Side-chain edits in a minibinder against a 4'-phosphopantetheinyl transferase

The starting design is an 83-residue minibinder that lays two helices and an acidic tail against a 4'-phosphopantetheinyl transferase family protein from an uncultured Dysosmobacter species. However plausible they look, the structures and binding effects described here are computed, not measured.

Target sequence: MTDLWMVRIDRPMRQAESEALLALLPQERRNRLHGHALEKQPEVLCAYGLLLALLRKRCGWQGFPAVARNAEDKPFFPAYPGVCFSISHTEGAAAAAVAETSIGVDIQRIQTPPRRLARLTGTDDPDAFFRSWVRLEACAKRTGAGILHQLHEKAAPAPETVYSEIETFPGYAAGAAGQNPLLPGEIRRLTLDELLRCLDICA

Starting design: GDDEDEEEMRKKVKKALKELRELAETLLDALEAVIKAYKKSKDPKERAELAAKIAYLILQAFRTYKRIEDVEKYGDPDADADD

The two are predicted to dock like this:
């Protein structure tokens, strides 16, 4: 069972809302950023807000458990190995997924891709470029290991990855990589106000 | 005090952007070279290895560009540390 929520930050976030979301972040993430930088990053705050809302729904948790990072710098909950998650953020939007097995999610605003990279890859269409990118990134995030790392491993092949392209907000591409196809009932698209209400944050 | 902290952060951001832009160019130079090697190779095993390197380099280059965008937008040298 996977839950995957996305939010479109469809209005400027108020200072009090930023402060409320910041107070909900895992202590590990707050320790990595000193001062006011996080208050200027509404997409990061919303990615963690989405994750907490999902954890409240699935697990009844009021706050984040301890967060650690593996050798590939992927965050996880060491006390709860059966609660796998992934987050992603891009200009104007964020996504979070929670599943019982390893999961990767990616969301990207469709824009003019970097010129030299687009030329080298032969991709002229921004929509096609970012759909391909989202697929590559979501799959890489599920395993927590880079493609080059996999080439140098003597271990058995990684478990089958199932990629699901997600219908998301206009002007965005999104997708998820997991053990099973993502089902439509597992997806939710939220406005900023809806996310804040799920977290009991009022203006 | 706070003005000095902001100036120090601006210096860190400028340095991070310079390093990230240099990394992006290095990754693209490597990508171009591996693409050329891939196009010249006739050995199926070598072609598979080069294709995997191409995919890896594309991934790293784009992650670097995304980090540049996040650092520029947020003014935070560590903007993409969470994924």

The binder's first helix meets target Arg116 with acidic side chains and target Leu120 with aliphatic ones. The second runs from a hydrophobic patch at target Leu151, past Trp133 and Glu137, to polar ground around His89 and Glu43. The tail reaches target Arg29, Arg32 and Arg69. Every edit is made in the binder, and each variant is built from and compared with the reference, the best design so far.

1. Leu31Tyr, Tyr56Phe and Leu59Val alter both helices. In the first, Leu31 rests on target Leu120; in the second, Tyr56 meets target Ile147 and Leu148, and Leu59 meets target Trp133, Leu136 and Glu137. Predicted affinity falls. Tyr31 keeps its partner, but Phe56 loses Ile147, Val59 hardly reaches the target, and some packing elsewhere loosens. The shorter valine may underfill its site, though no edit is isolated.

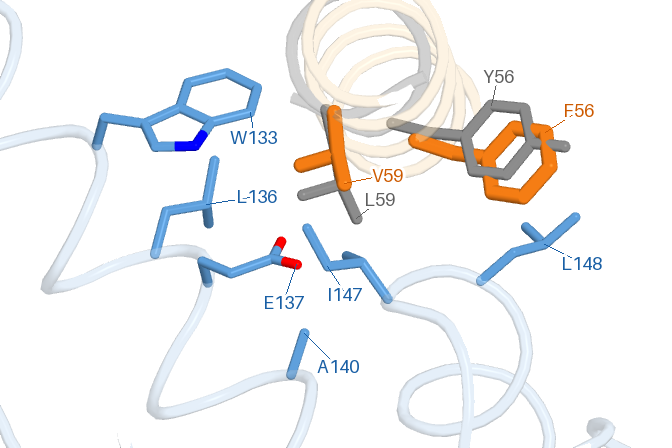
Leu59Val and Tyr56Phe near target Trp133, Leu136, Ile147 and Leu148, with old side chains in gray, new ones in orange and target residues in blue. Throughout, dashed lines are the polar contacts of just the one model drawn; the discussion ignores those that don't recur across predictions.

2. This variant combines Leu28Met, Asp29Glu and Tyr74Phe. On the first helix, Leu28 lies against target Arg116, Leu117 and Leu120, and Asp29 pairs with that arginine; on the second, Tyr74 hydrogen-bonds to target Glu43. The result is a steep fall in predicted affinity. Met28 preserves the packing, but Glu29 finds no lasting partner and Phe74 lacks the bonding hydroxyl. Binder Lys66, Glu69 and Lys73 also lose their original polar links, suggesting a cost spread across the interface.

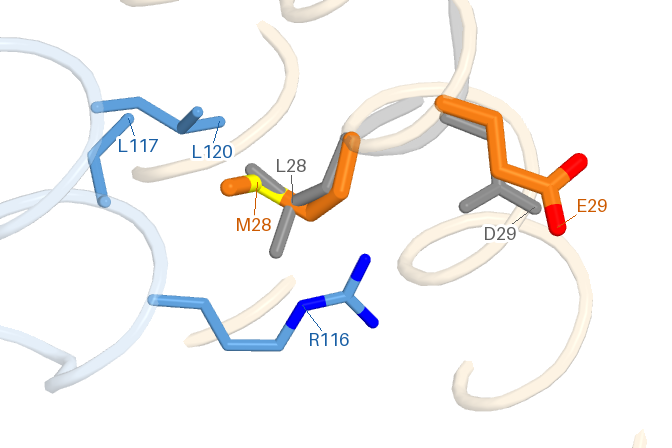
Leu28Met and Asp29Glu beside target Arg116, Leu117 and Leu120.

3. Asp78Tyr replaces a tail residue that only grazes target Leu33. Predicted affinity is essentially unchanged, and the edit is not kept. The ring settles against target His34, a peripheral contact that seems to add little.

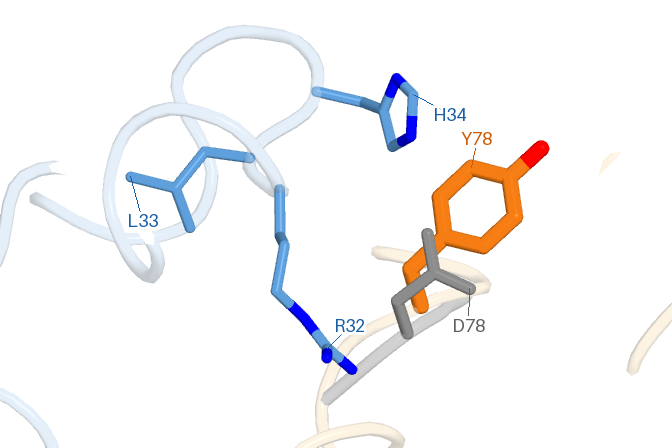
Asp78Tyr with target Arg32, Leu33 and His34.

4. Leu28His, Arg63Gly and Asp83Asn come together. Leu28 sits in the patch around target Leu117, Arg63 on the second helix lies along target Trp133 and forms a salt bridge with Glu137, and terminal Asp83 brushes the region of target His89. Predicted affinity falls sharply. His28 retains its neighbours and Asn83 bonds to the His89 backbone, but Gly63 loses the bridge and most of the packing. That loss, with glycine's tendency to destabilize helices, is a plausible contributor.

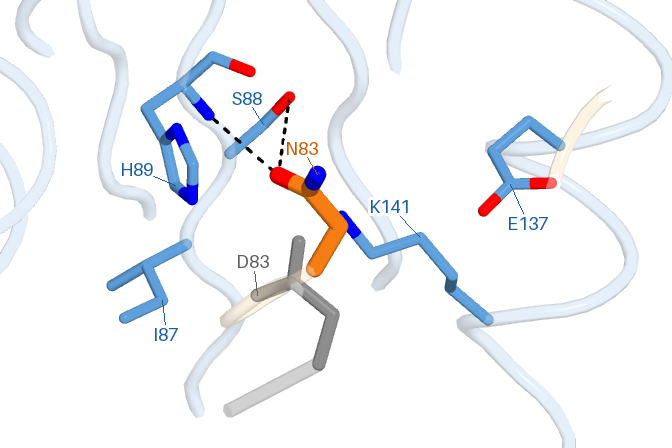
Asp83Asn near target Ile87, His89 and Lys141.

5. Asp29Gln, Ala52Ser and Leu59Ala change the residues facing target Arg116, Leu151 and the surface around Leu136, respectively. A large fall in predicted affinity follows. Ser52 still meets Leu151, but neutral Gln29 gives up the salt bridge, and Ala59 retains only target Trp133. Lost charge pairing and reduced hydrophobic burial probably share responsibility.

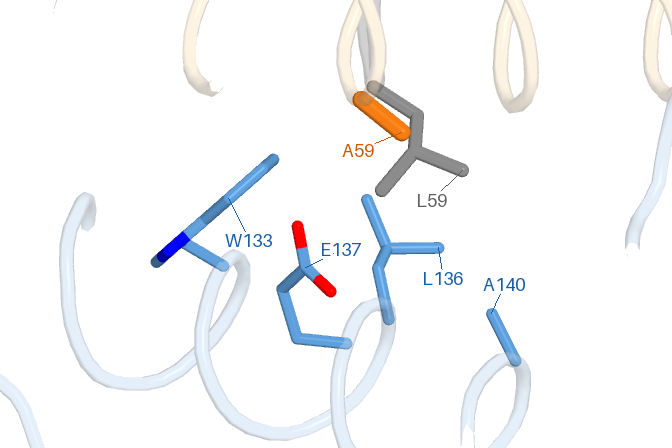
Leu59Ala facing target Trp133, Leu136, Glu137 and Ala140.

6. Tyr65Phe removes the hydroxyl from a second-helix ring that leans on target Pro114. Predicted affinity holds about level, so the reference keeps tyrosine. Phe65 touches both Pro114 and target Leu117, suggesting that the hydroxyl is dispensable on this nonpolar surface.

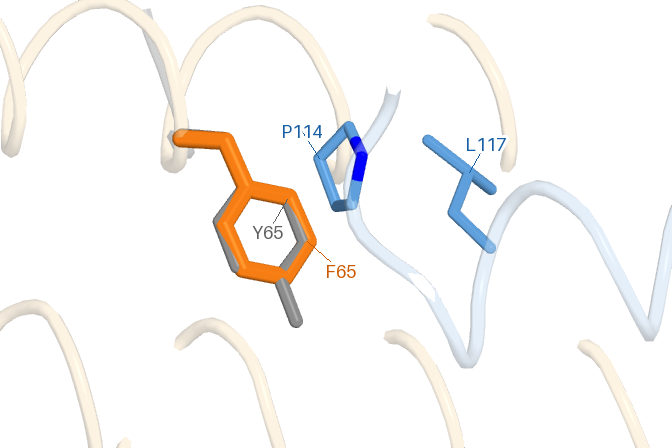
Tyr65Phe beside target Pro114 and Leu117.

7. Arg63Leu puts an aliphatic side chain where arginine contacts target Trp133 and pairs with target Glu137. With this edit alone, predicted affinity falls steeply. Leu63 still touches the tryptophan, but the salt bridge disappears, as do binder Leu59's contact with Glu137 and binder Lys66's hydrogen bond to the target His89 backbone. Hydrophobic contact apparently cannot stand in for the charge pair.

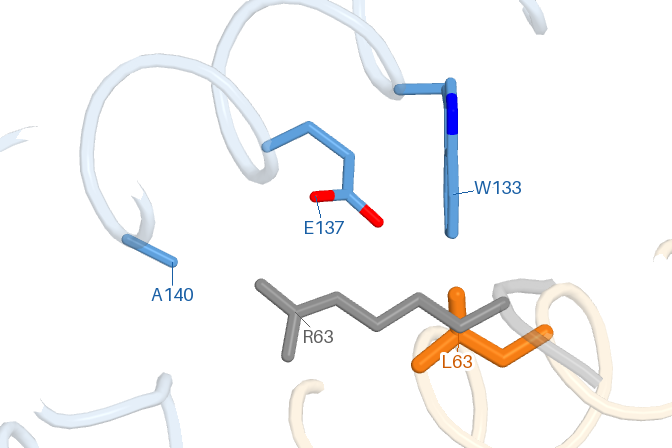
Arg63Leu with target Trp133, Glu137 and Ala140.

8. Leu59Phe enlarges the side chain seated among target Trp133, Leu136 and Glu137. Predicted affinity falls. The ring reaches target Ile147 but leaves Glu137, while binder Ala61 and Lys66 lose their contacts with target Leu117 and His89. The added bulk may shift the helix; together with the valine and alanine variants, this suggests a site sized for leucine.

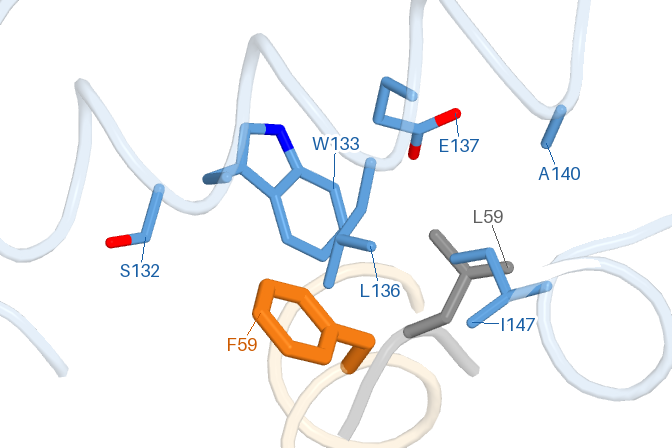
Leu59Phe among target Trp133, Leu136, Glu137 and Ile147.

9. Tyr65Ala trims the ring lying on target Pro114 to a methyl group. There is a fall in predicted affinity. Ala65 scarcely reaches the proline, and although binder Phe62 now touches it, binder Lys66 and Lys73 lose their bonds to target His89 and Glu43. Since phenylalanine is tolerated, the ring appears to be the useful part of Tyr65.

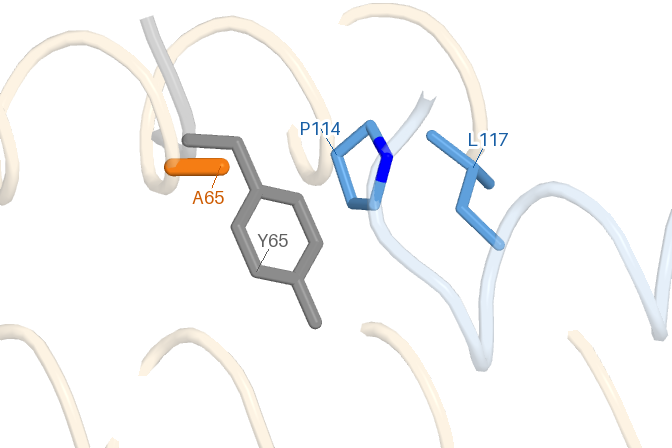
Tyr65Ala beside target Pro114 and Leu117.

10. The edits are Glu25Asp, Ala55Gly and Tyr56Trp. Glu25 forms a salt bridge from the first helix to target Arg116, Ala55 lightly contacts target Leu136 and Ile147, and Tyr56 covers target Ile147 and Leu148. Predicted affinity hardly moves, and none is retained. Asp25 loses the bridge, Gly55 remains marginal and Trp56 keeps only Leu148. Unless the effects offset each other, the Glu25 bridge seems expendable.

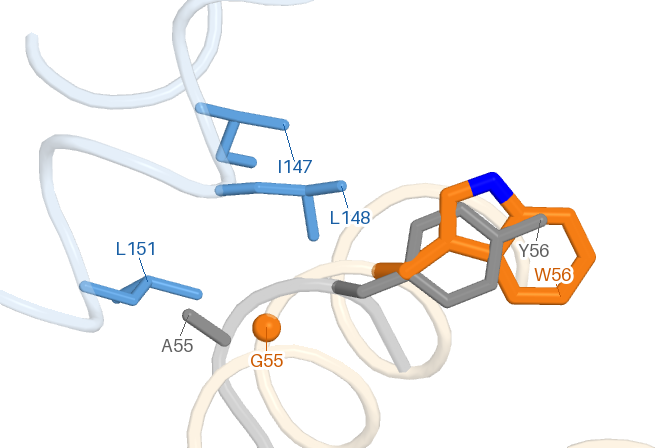
Tyr56Trp and Ala55Gly near target Ile147, Leu148 and Leu151.

11. Ala52Val, Arg63Tyr and Lys66Trp all lie on the second helix, where the original residues touch target Leu151, pair with target Glu137 and bond to the target His89 backbone, respectively. Predicted affinity falls. Val52 adds target His152, Tyr63 hydrogen-bonds to Glu137, and Trp66 spreads over target Gln108, Gln111, Phe130 and Trp133. The new packing apparently fails to repay the loss of the salt bridge and backbone bond.

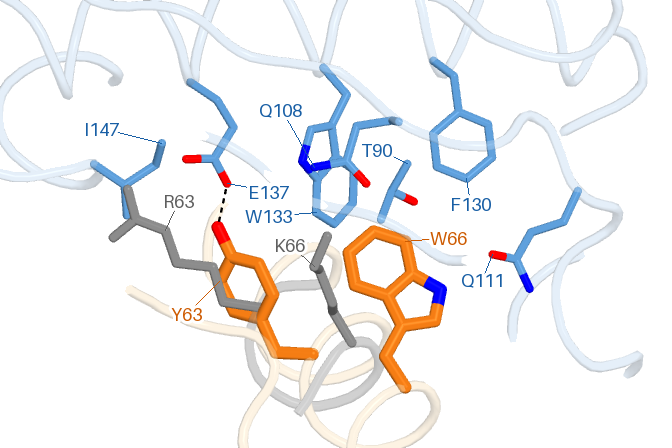
Lys66Trp and Arg63Tyr with target Gln108, Gln111, Phe130, Trp133 and Glu137.

12. Glu32Ala, Arg63Lys and Tyr74Asp span the interface. Glu32 on the first helix pairs with target Arg116, Arg63 pairs with target Glu137, and Tyr74 lies against target Lys40 and Gln41 while bonding to Glu43. Here predicted affinity falls a long way. Each replacement makes only glancing contact. Lysine keeps the positive charge but not the bridge, perhaps for want of arginine's reach, although its share of the loss cannot be separated.

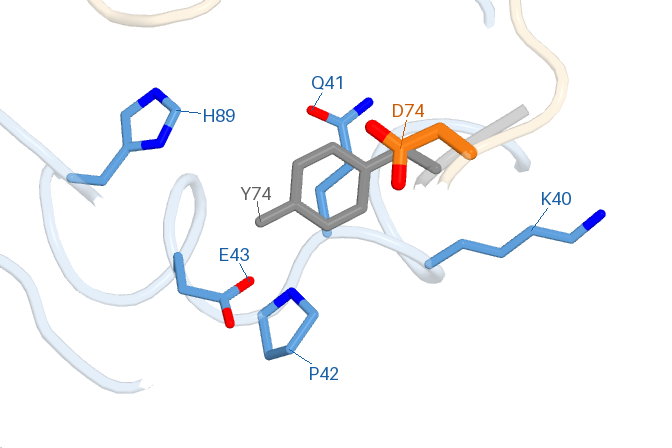
Tyr74Asp near target Lys40, Gln41 and Glu43.

13. Lys53Arg exchanges basic residues at a second-helix position skirting target Leu148 and Leu151. No appreciable change in predicted affinity results, and lysine stays. Arg53 merely brushes target Leu151 and His152, consistent with a rim position; a new salt bridge between binder Asp80 and target Arg32 brings no evident benefit.

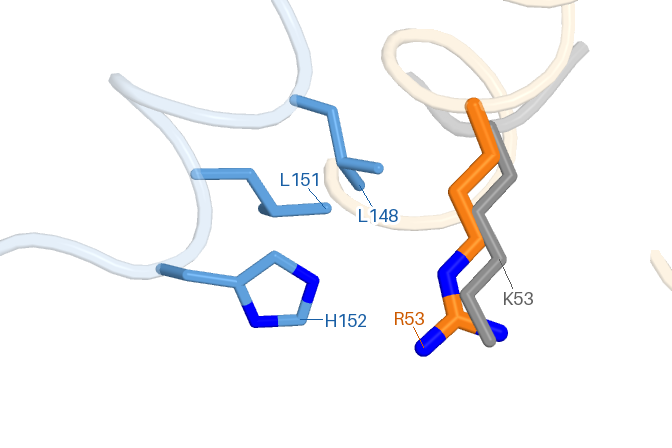
Lys53Arg beside target Leu148, Leu151 and His152.

14. Asp29Gln and Tyr56Phe recur, now with Ala81Glu. Asp29 pairs with target Arg116, Tyr56 contacts target Ile147 and Leu148, and the backbone of Ala81 in the tail bonds to target Arg32. Predicted affinity falls. Glu81 gains a salt bridge to Arg32, but Gln29 loses its own and Phe56 leaves Ile147. Every variant altering Asp29 fares worse, which hints at its importance without isolating it.

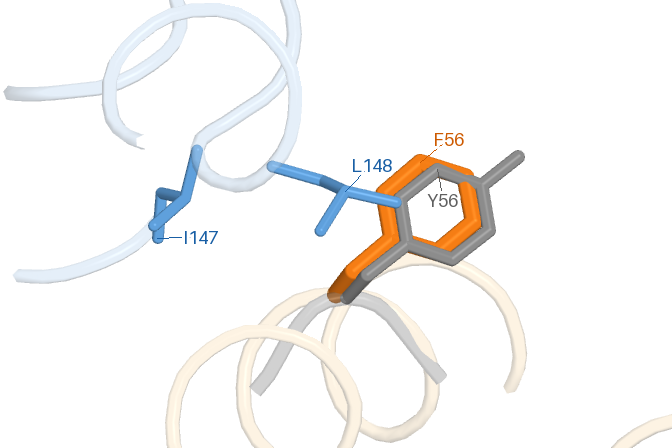
Tyr56Phe with target Ile147 and Leu148.

15. Glu32Tyr places a ring where glutamate pairs with target Arg116 and lies along target Leu120. The variant shows a fall in predicted affinity, leaving the starting design as the reference. Tyr32 maintains the leucine contact without the salt bridge, so the negative charge is probably what matters.

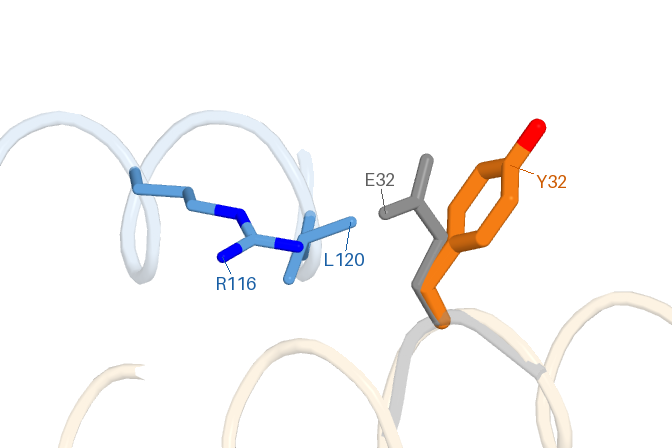
Glu32Tyr beside target Arg116 and Leu120.

16. Gly1Ser, Glu69Gln and Lys73Arg are made together. Gly1 has no lasting target contact; on the second helix, Glu69 hydrogen-bonds to target Gln111 and Lys73 pairs with target Glu43. Predicted affinity rises, and this variant becomes the reference. Arg73 bridges target Glu43 and Glu91, while Ser1 stays free and Gln69 only grazes Gln111. Binder Asp70 and Asp80 gain links to target His89 and Arg32, although binder Ile58 and Leu59 lose some packing. The broad guanidinium group engaging both carboxylates is a likely explanation, but it is not tested alone.

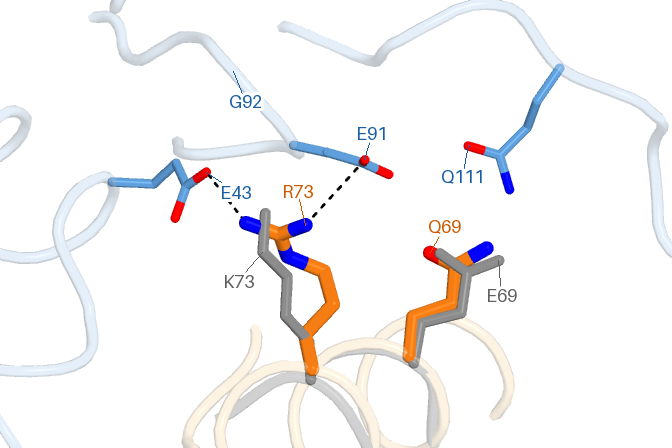
Lys73Arg and Glu69Gln with target Glu43, Glu91 and Gln111.

17. Phe62Gln substitutes an amide for a second-helix ring that contacts target Leu117, Phe129 and Trp133. Predicted affinity rises, and the edit joins the reference. Gln62 keeps only Trp133, binder Leu59 gains target Ala140, and binder Asp80 loses its bridge to target Arg32. The contacts do not readily explain the gain; a slimmer side chain may let the helix seat better.

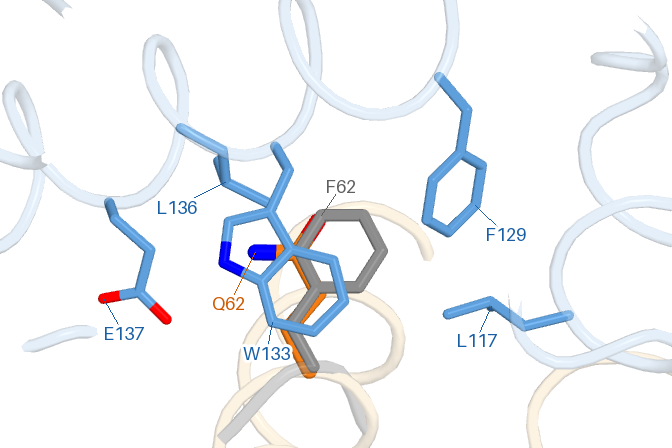
Phe62Gln among target Leu117, Phe129 and Trp133.

18. Glu22Ala, Asp78Tyr and Asp80Gly remove acidic groups from the first helix and tail, none in sustained contact with the target. Predicted affinity stays much the same, and the reference stands. Ala22 and Gly80 remain unengaged, Tyr78 meets target His36, and binder Asp82 gains a salt bridge to target Arg29. Such rearrangements of the tail seem to count for little.

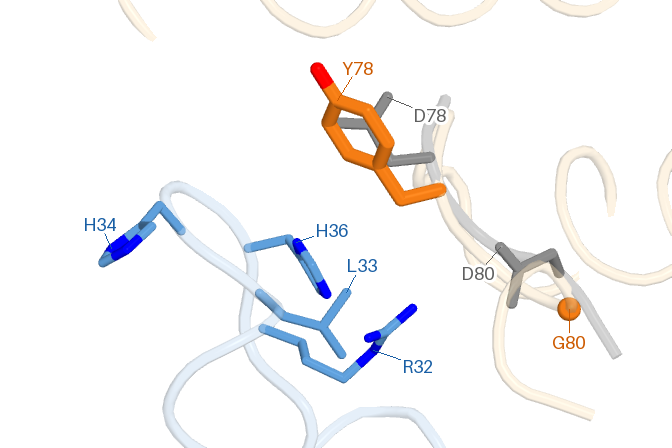
Asp78Tyr and Asp80Gly near target Arg32, His34 and His36.

The best design overall is variant 17, which carries Gly1Ser, Phe62Gln, Glu69Gln and Lys73Arg. Its predicted affinity exceeds that of the starting design, and its interface is modelled with confidence.

Final design: SDDEDEEEMRKKVKKALKELRELAETLLDALEAVIKAYKKSKDPKERAELAAKIAYLILQAQRTYKRIQDVERYGDPDADADD

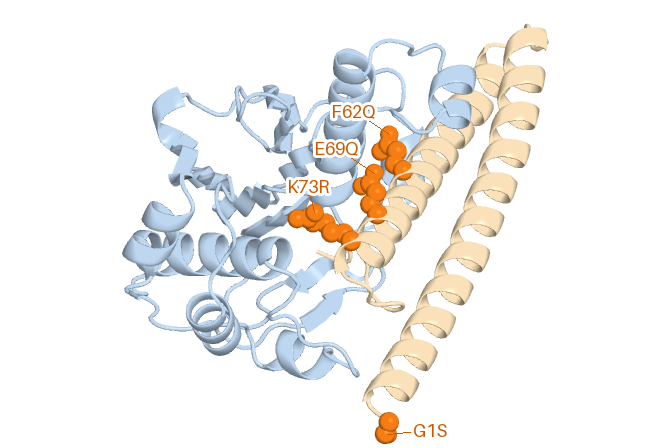
The whole final complex, with the target in pale blue, the binder in pale orange and side chains that differ from the start as orange spheres.

Against this target, the predictions favor closely fitted hydrophobic contacts supported by well-placed charges. Single edits give the clearest case for binder Arg63 opposite target Glu137, binder Glu32 opposite target Arg116, leucine at binder position 59 against target Leu136, and an aromatic ring at binder position 65 over target Pro114. They also favor glutamine over phenylalanine at binder position 62, beside target Trp133.

Combined edits point less firmly to binder Arg73 between target Glu43 and Glu91, and to binder Asp29, Lys66 and Tyr74 bonding to target Arg116, the His89 backbone and Glu43, respectively. The final model also keeps binder Leu28, Leu31 and Ile35 around target Leu120, and binder Asp82 and Asp83 among target Arg29, Arg32 and Arg69.

The predictions disfavor replacing binder Arg63 or Glu32, resizing Leu59, removing the ring at position 65, and trading the second helix's polar bonds for aromatic bulk. Extra contacts at the rim or along the tail bring no clear predicted gain, so the fit and charge of the central positions deserve attention first.